Reshaping an antibody against a Roseovarius DUF6455 protein

A glutamate on a loop between two helices marks this site on a DUF6455 family protein from an unclassified Roseovarius. Beside it lie more acidic residues, a hydrophobic patch and a polar helix face.

Target sequence: MKHDVIGSEQDHTMLLQTMGKVVEVDFAAVFDAEALDLEEWSGMVTSCRGCEWVSGCRKWLRAAKRGDECPMQCRNRATLAGLSAKQGAVA

Starting antibody Fv: VH: EVQLVESGGDLVKPGGSLKLSCAASGFTFSSYYMSWVRQTPDKRLEWVATIAKKGLRKYYPDTVKGRFTISRDNAKNTLYLQMSSLKSEDTAMYYCTRVDVDWLSPLPIMDYWGQGTSVTVSS VL: NIMMTQSPSSLAVSAGEKVTMNCKSSQSLFNSNFNQNKLAWYQQKPGQSPKLLIYWASTRYSGVPDRFTGSGSGTDFTLTISSVQTEDLAVYYCHQDLTESSQTFGGGTKLEIK

The two are predicted to dock like this:
């Protein structure tokens, strides 16, 4: 079993979008405001695809409520916090 | 009908400056990224600059970074390229291009091109 | 920086013949976040500006005849014209746009019709 588990692009894009909804980062809005570009988004997806906490993330998201803080295990935690701050400044 | 019309190309001396314009019509200008691409006399194409919809993100190759500035005026539907410290290797036909970018499903890069404006840098 | 190498630099064929031209990149152009190869083909007829033919390696742009086929993935890409027409006389360029900050054109393949 030598295959590195990089999760599917589709699965992790959905997980990341779901996390954004919980932590109230609207990715479409931050992209349109140019607070996020495609290279940065691609990096977030790549970081998420390398996560070893996937089943934990899915469980966490099922119980999460809008406005909850990003879990410490999320590899995009710092980036999401930065986008949240930028989103508030441009709104 | 989408139209992109470049202007401002001229003959300039090395070290000089020049500002190119591109008038856009037939589409919602503020909904698209825009680019400049140049074609040198040997027919090579070189990407020069890209600007995002609001003009807050700008991208350049190392060959022009620090010398060229892309900008846009969405109220006037106009794209600009300010060139300074011009060199002979900047001699080219400069094309204005439209770029359709969607963060989830990007469309083709540079789906419409203008006719070009000619820049010659010569002593 | 991503280098793009096209071959051949030129070729001449008779109308009706099949033409294949190649584009090779110095690194993979596959963007796994969009599940697409970030490779496009442009056609520039004499005296005209370039026009988009193919994007994402194999998707024909609107209005492009089906005799134009893009194929390949990763680092090796091919443009094929299944039955060349006289109006296909042009230089063909490949282009990579893997990121907003890195875009490169190949050197072009000039197609002449005998």

Numbering is sequential along each chain; H: and L: mark heavy and light chain residues, and target residues have no prefix. All structures and binding effects here are computed, not measured.

Initially, the CDR-H2 backbone cradles that glutamate, Glu34, while CDR-H3 meets the patch around Phe31 and Trp41, and CDR-L1 reaches Ser42 and Arg49. Each mutant is built on and compared with the template, the best design so far.

We begin with H:Tyr33→Leu/H:Gly55→Asn. The tyrosine grazes Phe31, and the glycine backbone hydrogen-bonds to Glu34. The pair is predicted to weaken binding. No reliable pose emerges; the loop may need glycine's conformational freedom, but either mutation could be responsible.

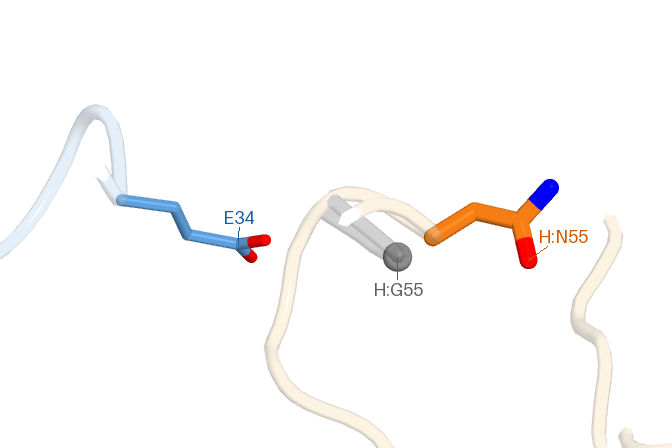
H:Gly55→Asn beside Glu34, with old side chains in gray, new ones in orange and target residues in blue. Dashes in these pictures mark polar contacts in a single prediction; a bond that most other predictions lack is treated as absent in the text.

In H:Tyr33→Val/H:Asp102→Gly/L:Phe34→Val, the tyrosine again grazes Phe31, the aspartate has no steady contact, and the phenylalanine brushes Glu9, Leu38 and Trp41. Computed binding is essentially unchanged, and the template stays. Neither valine holds a contact, and the glycine just reaches Phe31. Losing H:Tyr33 seems tolerable, which casts suspicion on the earlier H:Gly55 mutation.

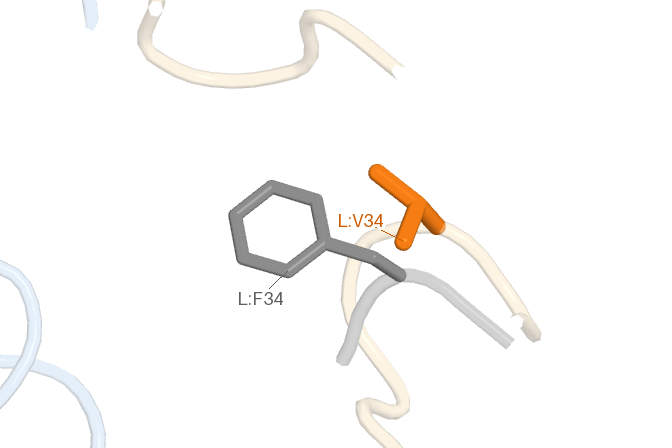
L:Phe34→Val, with the old binder overlaid on the new pose and no target residue near enough to draw.

H:Arg57→Phe replaces a residue that hydrogen-bonds to Glu34 and Ala35 and forms salt bridges with Asp37 and Glu40. The predicted effect is negative. The complex cannot be modelled confidently, probably because an uncharged ring can neither pair with carboxylates nor donate arginine's side-chain hydrogen bonds.

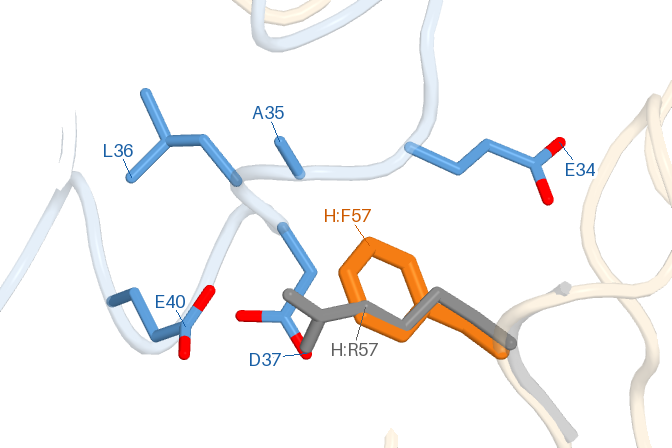
H:Arg57→Phe with Glu34, Ala35, Leu36, Asp37 and Glu40.

H:Pro106→Tyr/L:Asn31→Gln alters a proline with no steady contact and an asparagine that skims Ser42. Computed binding goes up, and this becomes the template. H:Tyr106 packs against Leu38, while the glutamine still only skims Ser42. Covering a hydrophobic side chain with a ring is a plausible benefit, though the mutations are not tested separately.

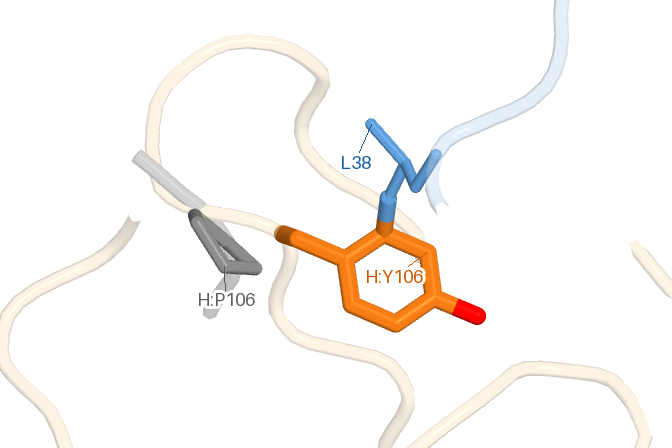
H:Pro106→Tyr with Leu38.

Next is L:Ser32→Leu/L:Ser101→Asp. The first serine lightly touches Glu9, and the second hydrogen-bonds to Glu39. This is expected to hurt. The leucine backbone bonds to Arg49, but the aspartate makes no steady contact. Putting a negative charge where a hydroxyl partnered a glutamate may be the cost.

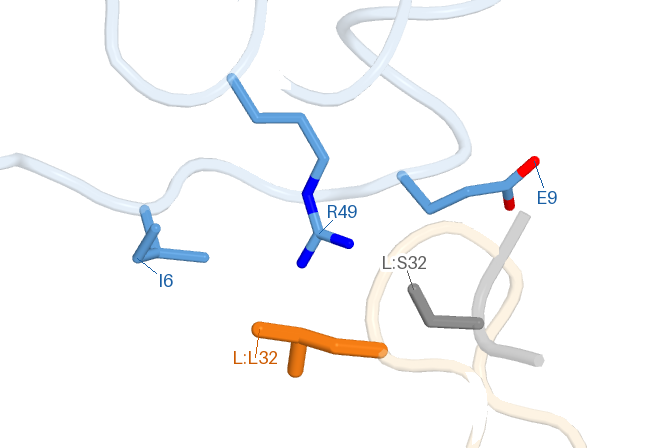
L:Ser32→Leu with Ile6, Glu9 and Arg49.

H:Trp103→Leu shrinks a side chain resting on Ala28, Phe31 and Trp41. The mutation is predicted to strengthen binding and enters the template. Leucine packs against Phe27, Phe31, Leu36 and Trp41, and elsewhere H:Lys53 gains a salt bridge with Asp32. A smaller, branched side chain may fit this patch better than a broad ring, letting CDR-H2 settle too.

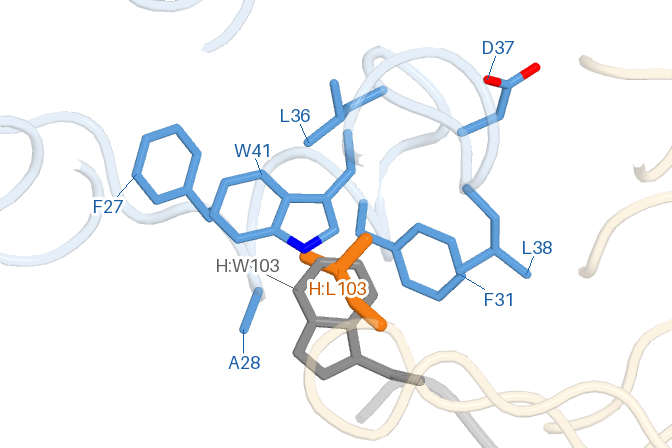
H:Trp103→Leu with Phe27, Ala28, Phe31, Leu36, Leu38 and Trp41.

H:Leu103→Phe/L:Lys38→Met changes that newly packed leucine along with a lysine that has no steady contact. Computed binding goes down. Phenylalanine touches Ala28, as tryptophan did, and loses Leu36, while the methionine finds no partner. This fits a preference for leucine over rings, although the methionine could act indirectly.

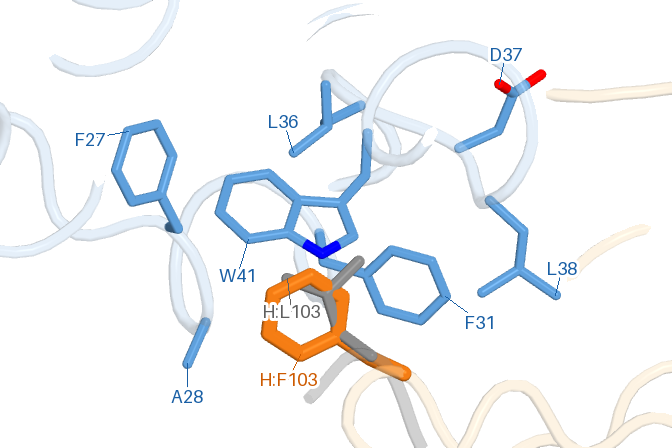
H:Leu103→Phe with Phe27, Ala28, Phe31, Leu36, Leu38 and Trp41.

In H:Pro108→Glu/L:Gln31→Asn/L:Thr99→Ser, the proline lies against Leu38, the glutamine now hydrogen-bonds to Ser42, and the threonine rests on Glu39. The predicted effect is positive, and all three carry forward. Glutamate keeps the Leu38 contact, the restored asparagine bonds to Ser42, and serine only brushes Glu39. L:Ser32 gains a hydrogen bond to Arg49, and L:Glu100 loses its close approach to the like-charged Asp37. Either shift could contribute, but no single mutation can be credited.

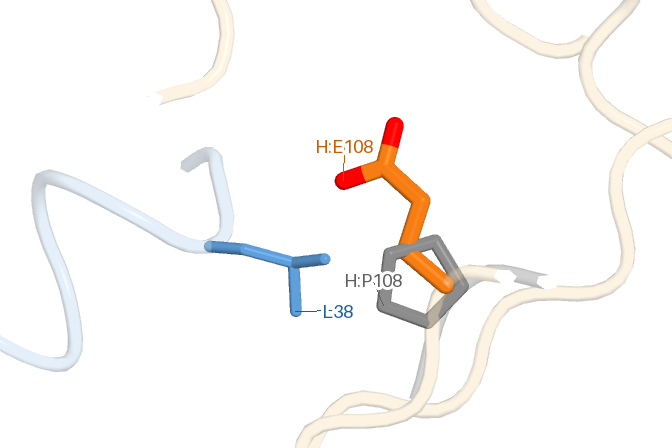
H:Pro108→Glu with Leu38.

H:Lys54→Arg/H:Leu103→Phe exchanges a lysine that packs on Glu34 and bonds to it through the backbone, and the leucine lying against Phe27, Phe31 and Trp41. Together they are expected to hurt. Arginine keeps the Glu34 contacts and adds Ala33; phenylalanine again reaches Ala28, and H:Tyr33 loses its packing on Phe31. Common to two weaker mutants, the ring is the likelier cause.

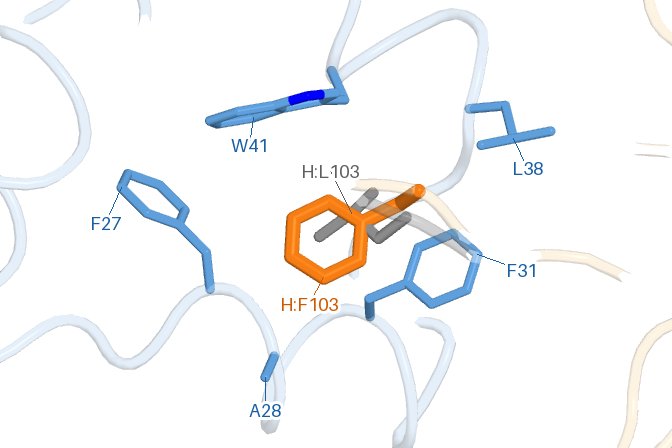
H:Leu103→Phe with Phe27, Ala28, Phe31, Leu38 and Trp41.

H:Leu103→Val/L:Asn33→Leu shortens the same leucine and replaces an asparagine that packs on Val45 and hydrogen-bonds to Ser42, Thr46 and Arg49. Computed binding goes down sharply. Valine touches Phe31 and Leu38 but misses Phe27 and Trp41. The new leucine keeps Val45 and meets Glu9 and Thr13, without the asparagine's hydrogen bonds. Short reach and a lost polar network may both matter.

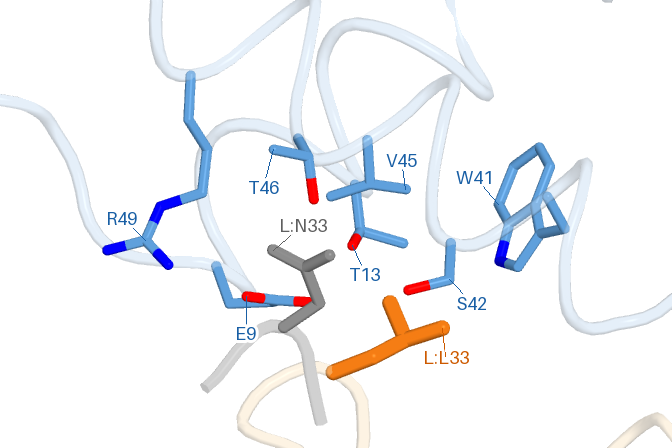
L:Asn33→Leu with Glu9, Thr13, Trp41, Ser42, Val45, Thr46 and Arg49.

H:Arg57→Ser/H:Tyr59→Ile/H:Tyr106→Gly involves the arginine bridging Asp37 and Glu40, a tyrosine hydrogen-bonded to Asp37, and the ring on Leu38 and Ser42. The predicted effect is strongly negative. No trustworthy pose remains. Serine is uncharged, isoleucine lacks a hydroxyl and glycine has no side chain to pack, so several supports probably fail together.

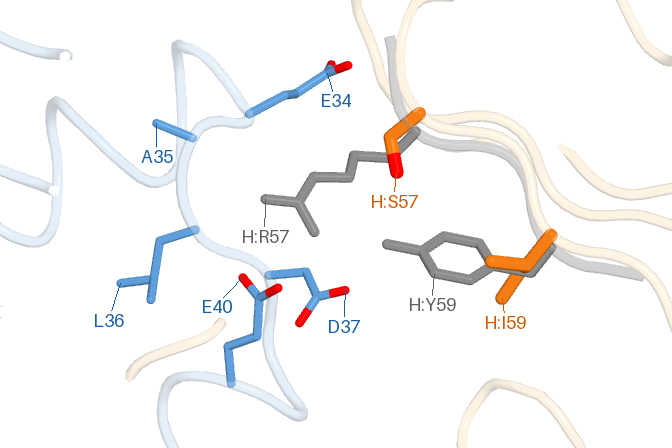
H:Arg57→Ser/H:Tyr59→Ile, overlaid on the template's pose, with Glu34, Ala35, Leu36, Asp37 and Glu40.

With H:Lys53→Tyr/H:Tyr106→Arg/L:Ser32→Asp, the outgoing residues are the lysine paired with Asp32, the tyrosine on Leu38 and Ser42, and a serine bonded to Arg49. The combination is predicted to weaken binding greatly. The new tyrosine packs on Phe31 and Asp32 without a salt bridge, and the arginine only grazes Leu38 and Trp41. Despite its complementary charge, the aspartate holds Arg49 only through its backbone. Any of these losses could contribute.

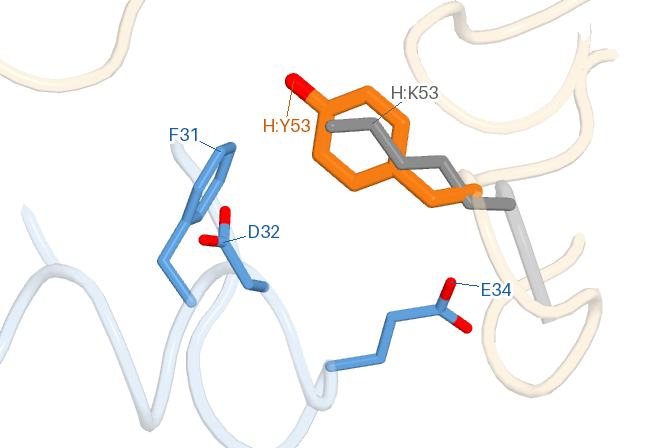
H:Lys53→Tyr with Phe31, Asp32 and Glu34.

H:Lys53→Gln/H:Lys54→Arg/L:Glu100→Thr replaces both lysines whose backbones hold Glu34, the first also paired with Asp32, and a glutamate brushing Leu38 and Glu39. This is expected to help, and it becomes the template. Glutamine hydrogen-bonds to Asp32, arginine packs on Ala33, and both backbone bonds persist. Threonine just touches Leu38, which H:Leu103 now packs against. Removing a negative charge near an acidic surface may be useful, though the contributions cannot be separated.

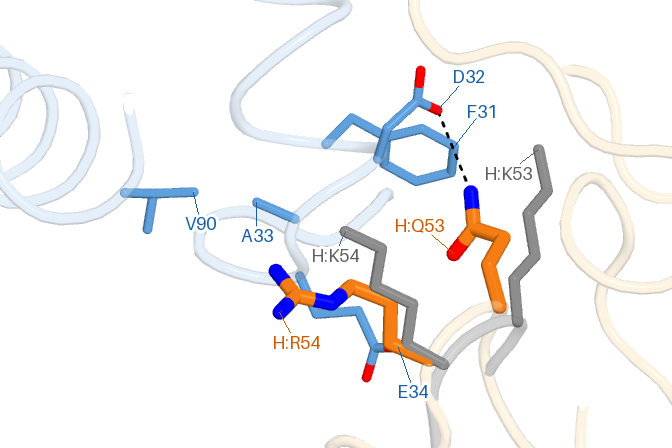
H:Lys53→Gln/H:Lys54→Arg with Phe31, Asp32, Ala33, Glu34 and Val90.

In H:Gln53→Arg/H:Glu108→Gly/L:Phe30→Leu, the glutamine bonds to Asp32 and Glu34, the glutamate packs on Leu38, and the phenylalanine has no steady contact. Computed binding goes down steeply. Arginine forms a salt bridge with Asp32, but neither glycine nor leucine holds the target. H:Leu103 loses Leu38, and H:Leu104 loses Gln17 and Trp41. Glycine may loosen CDR-H3, costing more than a salt bridge repays.

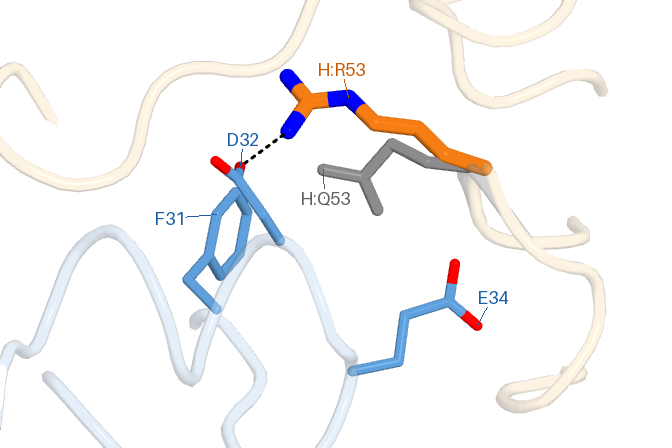
H:Gln53→Arg with Phe31, Asp32 and Glu34.

L:Asn31→Ser shortens a residue hydrogen-bonded to Ser42. Its predicted effect is negative. Serine makes no steady contact, presumably because it falls short of a partner that both asparagine and glutamine can reach.

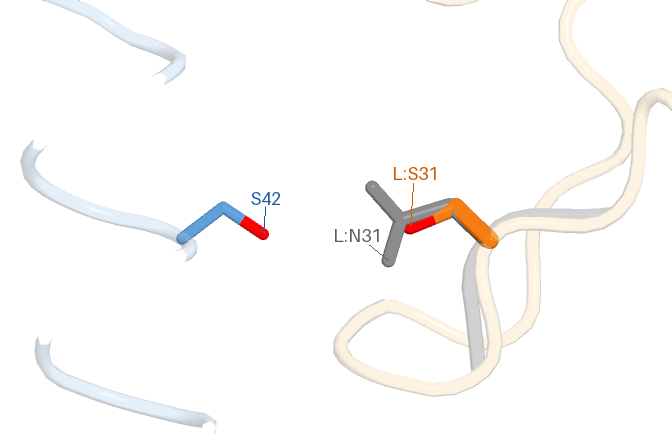
L:Asn31→Ser with Ser42.

L:Asn33→Tyr puts a ring in place of the amide bonded to Ser42, Thr46 and Arg49. It is expected to hurt badly. Tyrosine packs on Thr46 and Arg49 and bonds to Arg49 through its backbone, but the side-chain hydrogen bonds disappear. As with leucine here, packing seems a poor substitute for a compact amide that both donates and accepts.

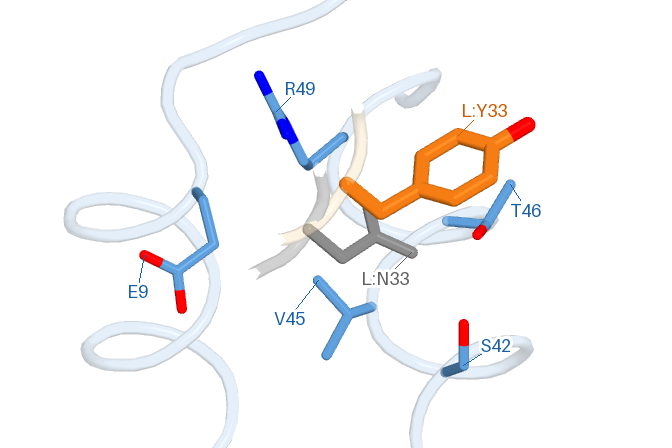
L:Asn33→Tyr with Glu9, Ser42, Val45, Thr46 and Arg49.

The best design overall is the template established by H:Lys53→Gln/H:Lys54→Arg/L:Glu100→Thr, which also carries H:Trp103→Leu/H:Pro106→Tyr/H:Pro108→Glu/L:Thr99→Ser. Its interface is modelled confidently, and it is predicted to bind far better than the starting antibody.

Final antibody Fv: VH: EVQLVESGGDLVKPGGSLKLSCAASGFTFSSYYMSWVRQTPDKRLEWVATIAQRGLRKYYPDTVKGRFTISRDNAKNTLYLQMSSLKSEDTAMYYCTRVDVDLLSYLEIMDYWGQGTSVTVSS VL: NIMMTQSPSSLAVSAGEKVTMNCKSSQSLFNSNFNQNKLAWYQQKPGQSPKLLIYWASTRYSGVPDRFTGSGSGTDFTLTISSVQTEDLAVYYCHQDLSTSSQTFGGGTKLEIK

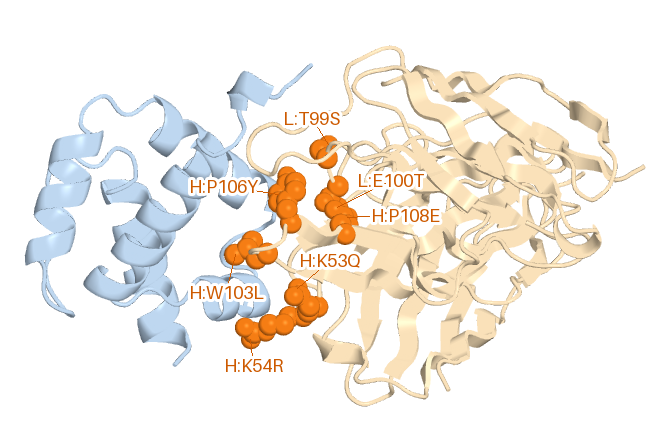
The final complex, with the target pale blue, the binder pale orange and side chains that differ from the start as orange spheres.

At the acidic loop, the predictions favor a CDR-H2 backbone wrapped around Glu34, with H:Arg57 pairing with Asp37 and Glu40. H:Gly55 and the hydrogen bond from H:Tyr59 to Asp37 look worth keeping, although neither is tested alone. Asp32 appears content with a neutral partner, H:Gln53.

At the patch formed by Phe27, Phe31, Leu36, Leu38 and Trp41, they favor a medium-sized aliphatic side chain, H:Leu103, with H:Tyr106 and H:Glu108 covering Leu38. Along Ser42, Thr46 and Arg49, they favor small polar residues: asparagine at L:31 and L:33, and probably serine at L:32.

The clearest things to avoid are losing H:Arg57, putting tryptophan at H:103, shortening L:Asn31 and placing a bulky side chain at L:33. Combined mutants also caution against phenylalanine or valine at H:103, glycine at H:106 or H:108, and acidic residues in CDR-L3 facing Asp37 and Glu39.